# Designing a Minibinder for a Lysine-Rich Site

The target is a radical SAM-linked protein from Veillonellaceae; the sequence used here may be only one domain of it.

Target sequence: MKRLFLSITKGEELRFLGHLDFLRTMERAVMRSEIPVAFSEGFNPHMKLSLDSALGVGVTADPLYLEIKLEEDMSTEEVRKRLSRQLPRGITIHSIVEAEKNWPKFVAVFNEDAYEMEGPVKEGAGEKDFAEARAALEEFNHLSSFLYKRVTPKKVREMDVKPMILEPMKVTFTKDRAYLTFSLIRSNTGTVQPKDIWKMLAESFHMPWTEGEFICSRTGTYRRLDGKRLTLSDQGVFQGLLKGQ

The site sets a mixed chemical problem. Lys48, Lys69, Lys101, Lys105, Lys154, Lys155, Lys195, Arg150 and Arg157 make it strongly basic, yet Leu20, Val107 and Ala108 offer small nonpolar patches. Glu41 is a lone acid near one edge, and the loop from Arg186 to Thr191 exposes polar groups and backbone. A binder must satisfy all of these at once.

The binder is a 94-residue helical minibinder.

Starting sequence: NEFVDKSLEAIEDKIDDIDIDDEDSLFGQLETFLEYFKEEYAKYQGNDDASIDDLEDVFDFLHDKLLDKLSENEDEFDVSSSMISFANKIDDYV

Co-folded model of the target and the binder:
Amino acid sequence: MKRLFLSITKGEELRFLGHLDFLRTMERAVMRSEIPVAFSEGFNPHMKLSLDSALGVGVTADPLYLEIKLEEDMSTEEVRKRLSRQLPRGITIHSIVEAEKNWPKFVAVFNEDAYEMEGPVKEGAGEKDFAEARAALEEFNHLSSFLYKRVTPKKVREMDVKPMILEPMKVTFTKDRAYLTFSLIRSNTGTVQPKDIWKMLAESFHMPWTEGEFICSRTGTYRRLDGKRLTLSDQGVFQGLLKGQ
Amino acid sequence: NEFVDKSLEAIEDKIDDIDIDDEDSLFGQLETFLEYFKEEYAKYQGNDDASIDDLEDVFDFLHDKLLDKLSENEDEFDVSSSMISFANKIDDYV
């Protein structure tokens, strides 16, 4: 059985497609492509196609990683050709790599996601408000810790968000829109979501925007190792992760 | 094969009972799955009924089901982080 690691896009045309609908779209494209995808056994066969993450409605990603398992040999060039013909606008294939036997599980490789969020500024906001917002973000960037309360109907959770944010955040403005960039850790101790960052900055740092009024793009997914960002195509991306080492 | 069938059935039977609102409880529940798969894998390994590829398929199925469950509840933590620890523990069994 062959393991293929794919780097694809969930693009703007599909921004408002939820995780399950996106997964169905991929599965249907794979079926139409007639590549020899493997299925689980039993009464309810499961296609052996796994996304690296679930993307909510309103979130794009470039890249989005996934794994496909094949029952039969087929070259990565032929897989790309057949699958690309069946993909809708908004899904493109950047690369396909055949995994070696000793490669780690795909989910265990990447530990950083980079984001861009964009939303309307509050009515009446002007350059004074933008200058104040930039100064407030700079103050946040210099904090050593900041406790954020996530309140849900089920639970209140308090988290220090500073260790989860891997790069200083940046904000820019046009006359009517804000643009925020940052990176979040993927860790086994939990993390915040992009929506939490947007909300926190509105509520606690007086950013001139409304909670929940944004669109989100995941602009990168990396392994951060020794201060460097590595992608699937970078040499050493699996350092210390290969089985039998 | 029978290892995969039983393992997927166990996941399907219990996935709705997983409490993804509590990271400590989620880790404990994943440990319980890991112990179950370890025991089942050992039963079938010697008869050509289970391979390391089969164990990885069970891992992938569990991960996929957790992503589906997370996508239904936008206030949940990132289960991918929990699965990093899980993937490392599977390597110890092989």

The structures are models, and the outcomes below come from computed interface scores, not from measured binding. Each candidate is compared with the parent sequence, meaning the best design so far. Try guessing each outcome from the substitutions before reading on.

## 1. Positions 23, 52, 64 and 71

The substitutions are Glu23→Tyr on helix 2 and Ile52→Asp, Asp64→Trp and Ser71→Leu on helix 3. In the parent sequence, Glu23 forms a salt bridge with target Arg157, Asp64 hydrogen-bonds to His46 and Ser50, and Ser71 rests against His19. Ile52 has no steady contact.

The combination is predicted to be strongly damaging, and the parent sequence stays. The model no longer places the binder reliably, so no new contacts can be read. One likely factor is the loss of two acids, Glu23 and Asp64, from a basic, polar surface.

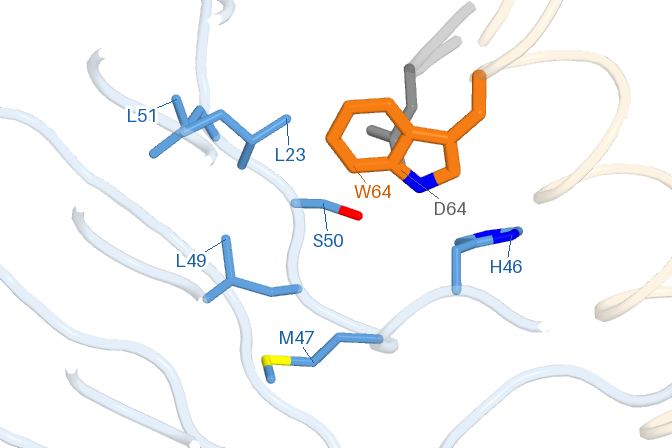
Close-up of binder Asp64→Trp near target His46, Leu49 and Ser50, with the old side chain gray, the new one orange and the target's residues blue. In every panel, a dashed line is a polar contact in that particular model; the text counts only contacts that most of the models share.

## 2. Positions 52, 57, 64 and 81

This candidate carries Ile52→Thr, Asp57→Tyr and Asp64→Phe on helix 3, plus Ser81→Thr on helix 4. Asp57 forms salt bridges with target Lys48 and Lys69. Asp64 again bonds to His46 and Ser50, while the Ser81 side chain hydrogen-bonds to the backbone of Ser187.

The predicted effect is strongly negative, and the parent sequence is kept. Again the modelled placement is unreliable. Tyr57 cannot replace the negative charge facing two lysines, which probably contributes, though the four changes cannot be separated.

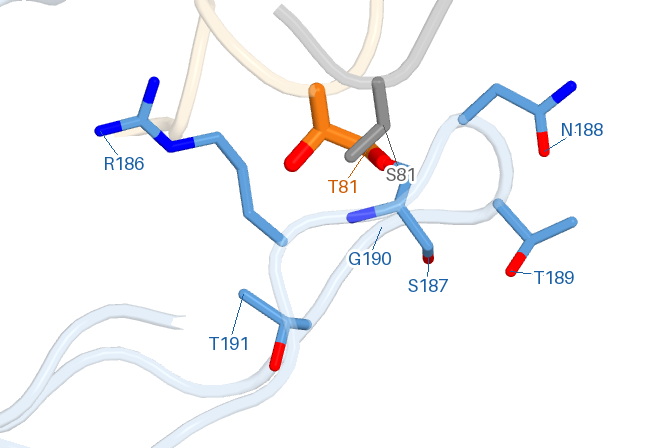
Close-up of binder Ser81→Thr near target Ser187, Asn188 and Gly190.

## 3. Positions 67, 71 and 72

Three helix 3 substitutions come together: Leu67→Phe, Ser71→Gly and Glu72→Arg. Leu67 nestles against target Ser53 and Ala54, Ser71 against His19, and Glu72 only grazes Leu20.

Together they are predicted to be strongly damaging, so the parent sequence remains. No dependable binding arrangement emerges. Phe67 may be too bulky for the spot beside Ser53 and Ala54, but this candidate does not isolate it.

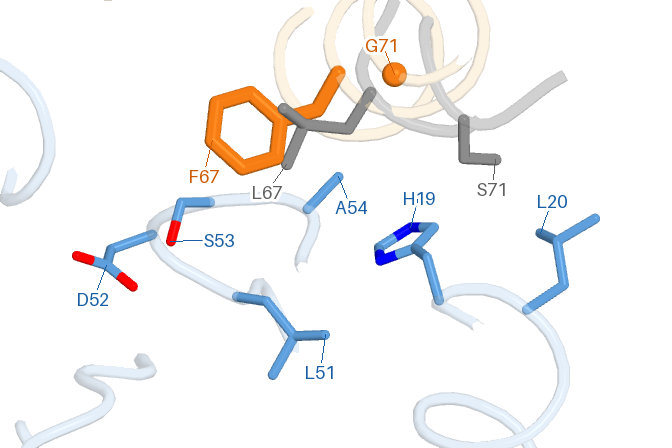
Close-up of binder Leu67→Phe and Ser71→Gly near target His19, Ser53 and Ala54, with the variant laid onto the earlier design's pose.

## 4. Positions 21, 23, 77 and 78

The substitutions are Asp21→Ile, Glu23→Asn, Phe77→Tyr and Asp78→Asn. Asp21, in a loop, forms a salt bridge with target Lys154, and Glu23 forms one with Arg157. Phe77 has no steady contact, and Asp78 lies only loosely near Arg186 and Thr191.

This set is predicted to be tolerated, with essentially no net change; the parent sequence stays. Ile21 still packs against Lys154, the Asn23 side chain hydrogen-bonds to the backbone of Thr189, Tyr77 gains a backbone-to-backbone hydrogen bond with Ala54, and Asn78 packs on Arg186. These new contacts plausibly offset the lost salt bridges.

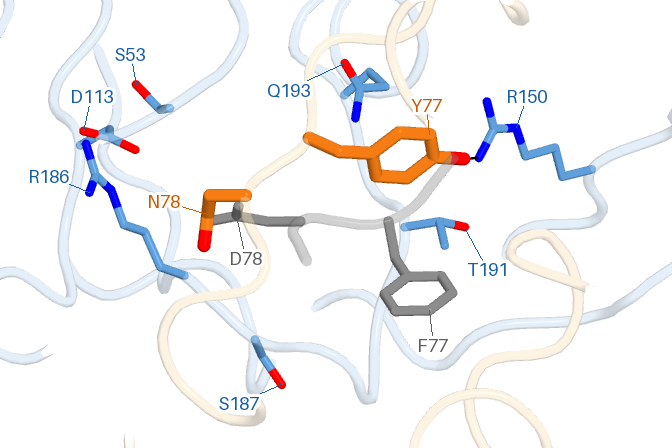
Close-up of binder Phe77→Tyr and Asp78→Asn near target Ser53, Arg186 and Thr191, with the old binder laid onto the new pose.

## 5. Positions 59, 74 and 84

Here Phe59→Gln and Glu74→Asp on helix 3 join Ile84→Asp on helix 4. Phe59 packs on target Lys105 and Val107. Glu74 uses its backbone to hydrogen-bond to Lys195, and Ile84 lightly approaches Val107, Ala108 and Arg186.

The predicted effect is strongly negative, and the parent sequence holds. The binder's placement becomes uncertain. Gln59 and Asp84 both replace nonpolar side chains near Val107, a likely mismatch.

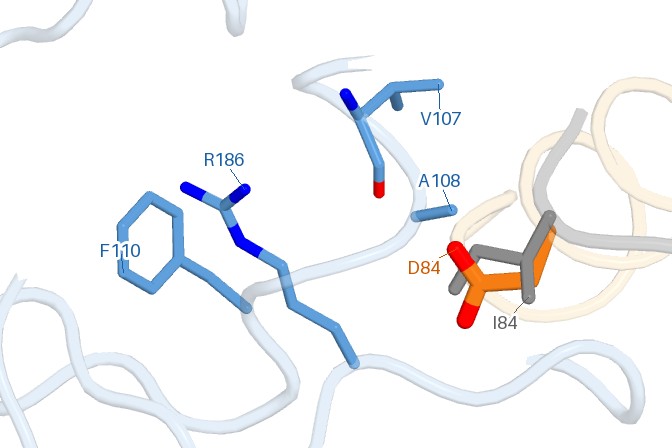
Close-up of binder Ile84→Asp near target Val107, Ala108 and Arg186, with the variant laid onto the earlier design's pose.

## 6. Positions 23, 57 and 75

The substitutions are Glu23→Gln, Asp57→Thr and Asp75→Gln. Glu23 pairs with target Arg157 and Asp57 with Lys48 and Lys69. Asp75, on helix 3, sits loosely near Arg150, Thr152 and Lys195.

This candidate is predicted to be damaging, if less severely than some others, and the parent sequence stays. Its contacts cannot be read with confidence. All three changes remove negative charge near basic residues, which probably weakens the charge match.

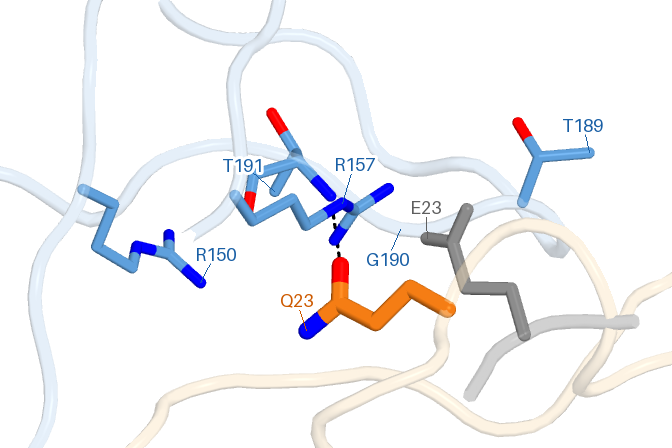
Close-up of binder Glu23→Gln near target Arg157, Thr189 and Gly190.

## 7. Positions 60, 61, 64 and 68

Four helix 3 residues change: Asp60→His, Phe61→Asp, Asp64→Gly and Asp68→Lys. Asp60 forms salt bridges with target Lys69 and Lys105, Phe61 packs on His46, Asp64 bonds to His46 and Ser50, and Asp68 bonds to His19 while resting on Leu20.

The set is predicted to be strongly damaging, and the parent sequence remains. The model loses a reliable arrangement. Removing three acids from the center of a basic interface is a plausible cause.

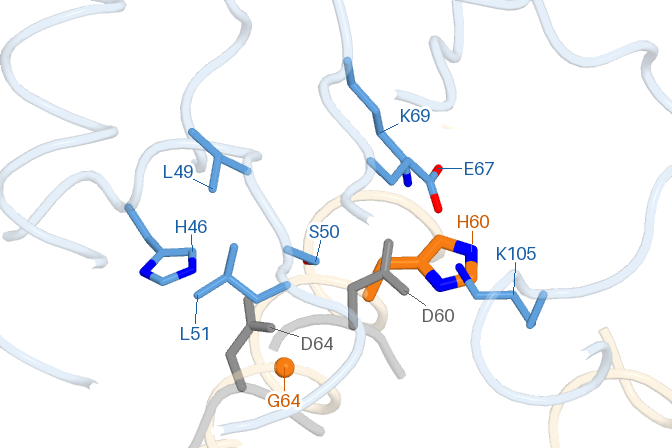
Close-up of binder Asp60→His and Asp64→Gly near target His46, Ser50, Lys69 and Lys105, with the variant laid onto the earlier design's pose.

## 8. Positions 27, 63 and 87

This candidate combines Phe27→Leu on helix 2, His63→Tyr on helix 3 and Ala87→Tyr on helix 4. Phe27 has no steady target contact, His63 packs on target Val107, and Ala87 scarcely reaches Lys105.

The combination is predicted to be strongly advantageous and becomes the new parent sequence. Tyr63 now packs on Lys105 and Val107, and Tyr87 on Lys105, Val107 and Ala108; Leu27 still makes no contact. The two larger aromatic surfaces probably cover this patch better, although their separate contributions are unknown. Elsewhere, Glu56 loses its contacts with Lys105 and Lys243.

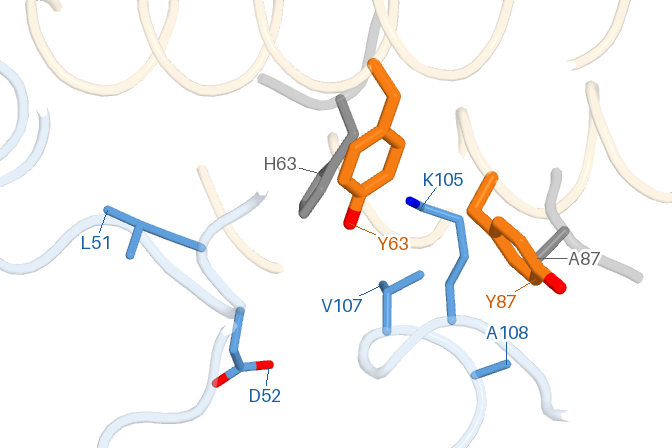
Close-up of binder His63→Tyr and Ala87→Tyr near target Lys105, Val107 and Ala108.

## 9. Positions 8, 74 and 81

The substitutions are Leu8→Tyr on helix 1, Glu74→Tyr on helix 3 and Ser81→Asp on helix 4. Leu8 only skims target Ser40, Glu41 and His46. Glu74 makes a backbone hydrogen bond to Gln193, and the Ser81 side chain bonds to the backbone of Ser187, Asn188 and Gly190.

The predicted effect is strongly negative, so the parent sequence is retained. Tyr8 packs on Ser40, but Tyr74 loses its hydrogen bond and Asp81 makes only loose contacts. Losing these polar links probably outweighs the gain at position 8.

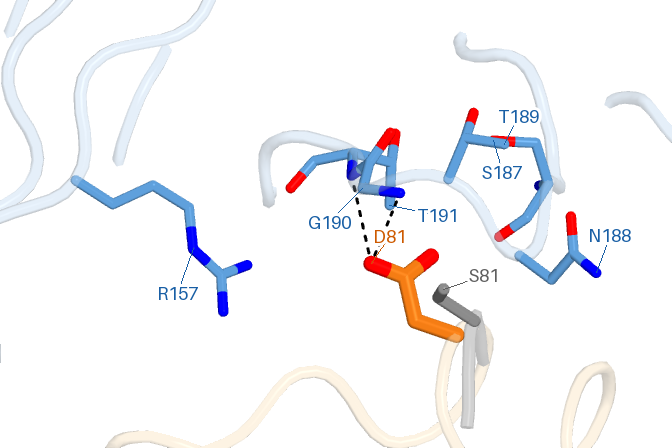
Close-up of binder Ser81→Asp near target Ser187, Asn188 and Gly190.

## 10. Positions 12, 21, 63 and 87

Here Glu12→Phe, Asp21→Leu, Tyr63→Trp and Tyr87→Gly occur together. Glu12, on helix 1, hydrogen-bonds to target His46, and Asp21 forms a salt bridge with Lys154. Both tyrosines pack on Lys105 and Val107, with Tyr87 also covering Ala108.

They are predicted to be strongly damaging, and the parent sequence stays. Phe12 loses contact, Leu21 packs on Lys154 without a salt bridge, Trp63 packs only on Val107, and Gly87 hardly reaches it. Since glycine has no side chain to cover the patch, Tyr87→Gly is a likely contributor.

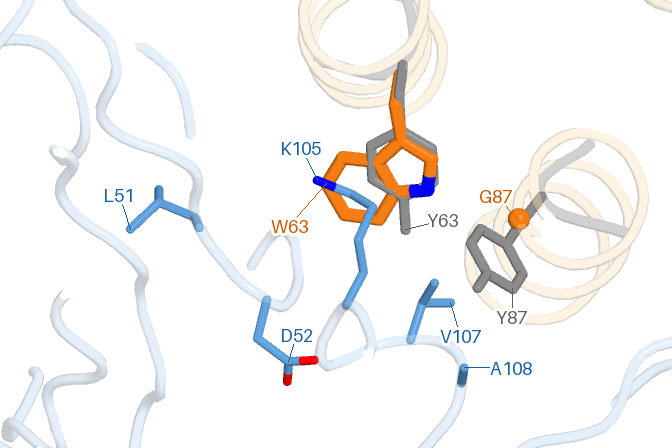
Close-up of binder Tyr63→Trp and Tyr87→Gly near target Lys105, Val107 and Ala108.

## 11. Positions 1, 65, 74 and 84

The substitutions are Asn1→Tyr, Lys65→His, Glu74→Gln and Ile84→Lys. The backbones of Asn1 and Glu74 hydrogen-bond to target Glu41 and Gln193, respectively. Lys65 passes near His46, and Ile84 packs on Val107, Arg186, Ser187 and Asn188.

This candidate is predicted to be strongly damaging; the parent sequence remains. Tyr1 packs on Glu41, Gln74 keeps its bond, and Lys84 keeps its packing while its side chain bonds to the backbone of Val107 and Phe110. His65 loses its slight contact. The contacts alone do not explain so large a drop, though Lys84 does bring positive charge close to Arg186.

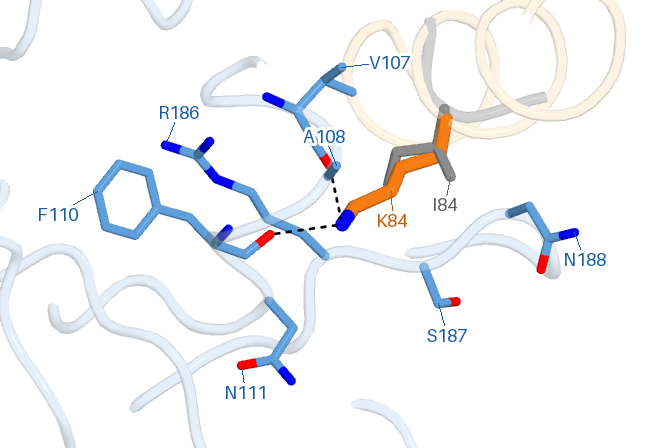
Close-up of binder Ile84→Lys near target Val107, Phe110 and Arg186.

## 12. Positions 10, 63, 85 and 87

This set contains Ala10→Glu, Tyr63→His, Ser85→Tyr and Tyr87→Ala. Ala10 has no steady contact and Ser85 only brushes target Asn188, whereas Tyr63 and Tyr87 pack on Lys105 and Val107.

The predicted effect is strongly negative, and the parent sequence is kept. His63 makes only loose contacts, while Glu10, Tyr85 and Ala87 make no steady ones. Glu12 also loses its bond to His46. The smaller side chains at 63 and 87 probably leave the nonpolar patch less covered.

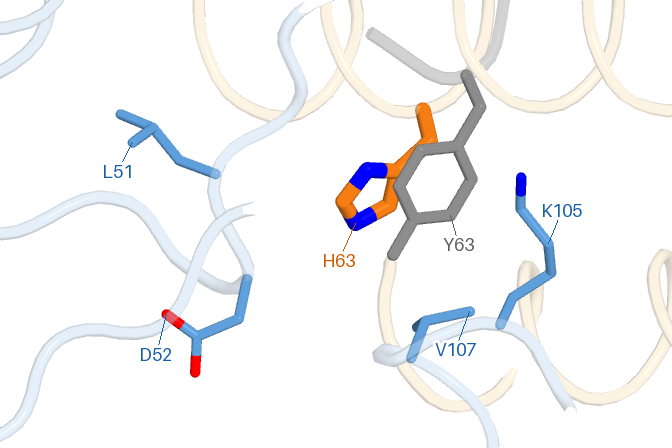
Close-up of binder Tyr63→His near target Leu51, Lys105 and Val107.

## 13. Positions 8, 65, 77 and 84

The substitutions are Leu8→Asn, Lys65→Ser, Phe77→Leu and Ile84→Met. Leu8, Lys65 and Phe77 make only slight target contacts; Ile84 packs on target Val107, Arg186, Ser187 and Asn188.

The set is predicted to be tolerated, leaving the outcome about level, and the parent sequence stays. The Asn8 side chain hydrogen-bonds to the backbone of Glu41, and Met84 preserves all of Ile84's packing. Ser65 makes no steady contact, and Leu77 stays peripheral. Keeping a nonpolar side chain at 84 probably helps.

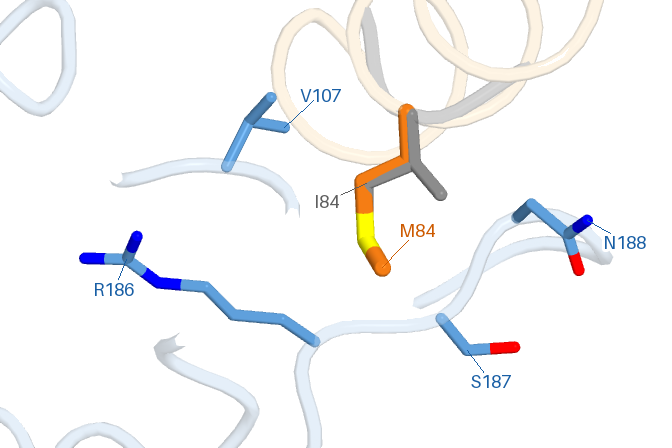
Close-up of binder Ile84→Met near target Val107, Arg186 and Asn188.

## 14. Positions 1, 63, 76 and 81

Here Asn1→Asp, Tyr63→Gln, Glu76→Asp and Ser81→Val are combined. Asn1 makes a backbone bond to target Glu41, and Tyr63 packs on Lys105 and Val107. Glu76 packs on Lys154 and makes backbone bonds to Lys155 and Arg157, while Ser81's side chain bonds to the backbone of the 187–190 loop.

Together they are predicted to be strongly damaging, and the parent sequence remains. No trustworthy placement survives. Val81's side chain cannot hydrogen-bond, a likely but not isolated contributor.

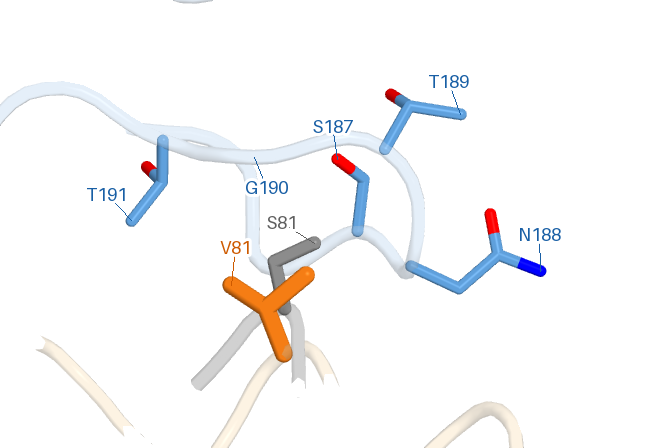
Close-up of binder Ser81→Val near target Ser187, Asn188 and Gly190.

## 15. Positions 61, 73, 81 and 85

The substitutions are Phe61→Asp and Asn73→Tyr on helix 3, with Ser81→Val and Ser85→His on helix 4. Phe61 packs on target His46, Asn73 touches nothing steadily, Ser81 bonds to the loop backbone, and Ser85 only brushes Asn188.

The predicted effect is strongly negative, and the parent sequence stays. The model cannot settle on a pose. Asp61 gives up the aromatic surface facing His46, which may be part of the reason.

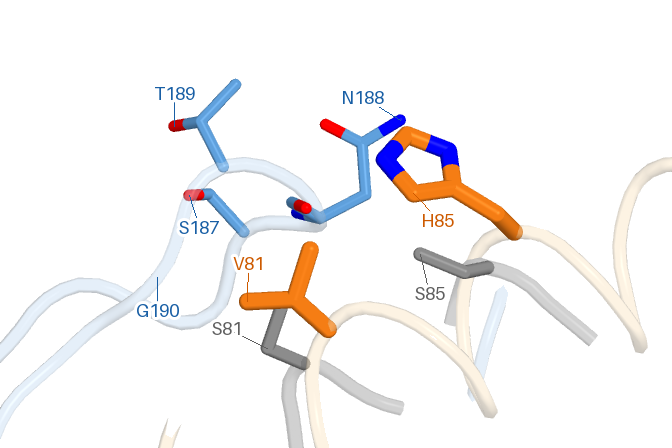
Close-up of binder Ser81→Val and Ser85→His near target Ser187, Asn188 and Gly190, with the variant laid onto the earlier design's pose.

## 16. Positions 61, 67, 85 and 88

This candidate joins Phe61→Tyr and Leu67→Lys on helix 3 with Ser85→Lys and Asn88→Glu on helix 4. Phe61 packs on target His46, and Leu67 on His19, Ser53 and Ala54. Ser85 and Asn88 only skim Asn188.

The set is predicted to be clearly advantageous and becomes the parent sequence. Tyr61 keeps its packing on His46. Lys67 still packs on Ala54, and its side chain now bonds to the backbone of Leu51. Lys85 packs on Asn188, and Glu88 both packs on it and hydrogen-bonds to it. These added polar contacts probably help, but no single substitution can be credited.

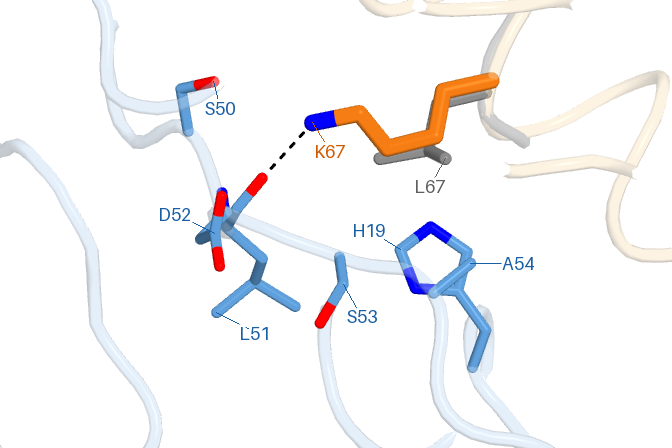
Close-up of binder Leu67→Lys near target His19, Leu51, Ser53 and Ala54.

## The overall best design

The last candidate is the overall best, predicted to be far better than the starting design. It combines the substitutions of candidates 8 and 16.

Final sequence: NEFVDKSLEAIEDKIDDIDIDDEDSLLGQLETFLEYFKEEYAKYQGNDDASIDDLEDVFDYLYDKLKDKLSENEDEFDVSSSMIKFYEKIDDYV

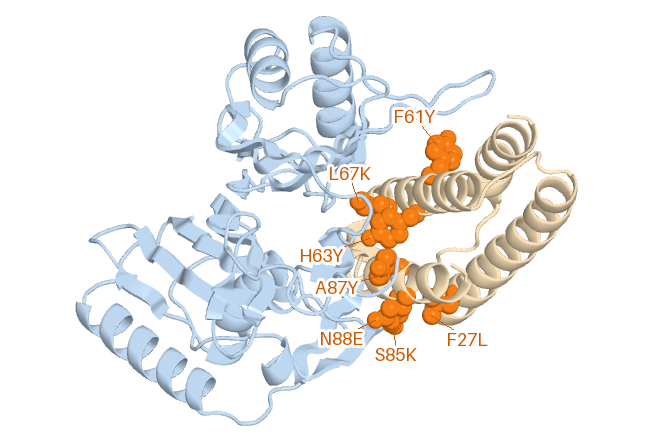
The whole final complex, with the target pale blue, the binder pale orange and the side chains that differ from the start shown as orange spheres.

## What this target wants from a binder

The predictions favor an acidic helix 3 facing the target's lysines. Asp53, Asp57 and Asp60 form salt bridges with Lys48, Lys69, Lys101 and Lys105, while Asp64 and Asp68 hydrogen-bond to Ser50 and His19. Every candidate that replaces Asp57, Asp60, Asp64 or Asp68 does worse, though always alongside other changes. Not every acid is essential: the set with Asp21→Ile and Glu23→Asn is tolerated.

Around Lys105, Val107 and Ala108, the predictions favor tyrosine at both 63 and 87. Sets that shrink these residues, or put Trp at 63 with Gly at 87, score much worse. Position 84 favors a nonpolar side chain: Ile is kept and Met appears in a tolerated set, while Asp and Lys appear only in damaging ones. Position 61 suits an aromatic residue against His46.

For the polar 187–190 loop, a small hydroxyl side chain at Ser81 looks best; Thr, Asp and Val all occur in damaging sets. Lys85 and Glu88 add contacts to Asn188, and Lys67 reaches the Leu51 backbone, but their benefits are known only as a group.

The pattern to avoid is stripping acids from the lysine-facing helix, placing charge at position 84, or trimming the tyrosines. Because nearly all the evidence comes from combined substitutions, these are preferences to test one at a time, not rules.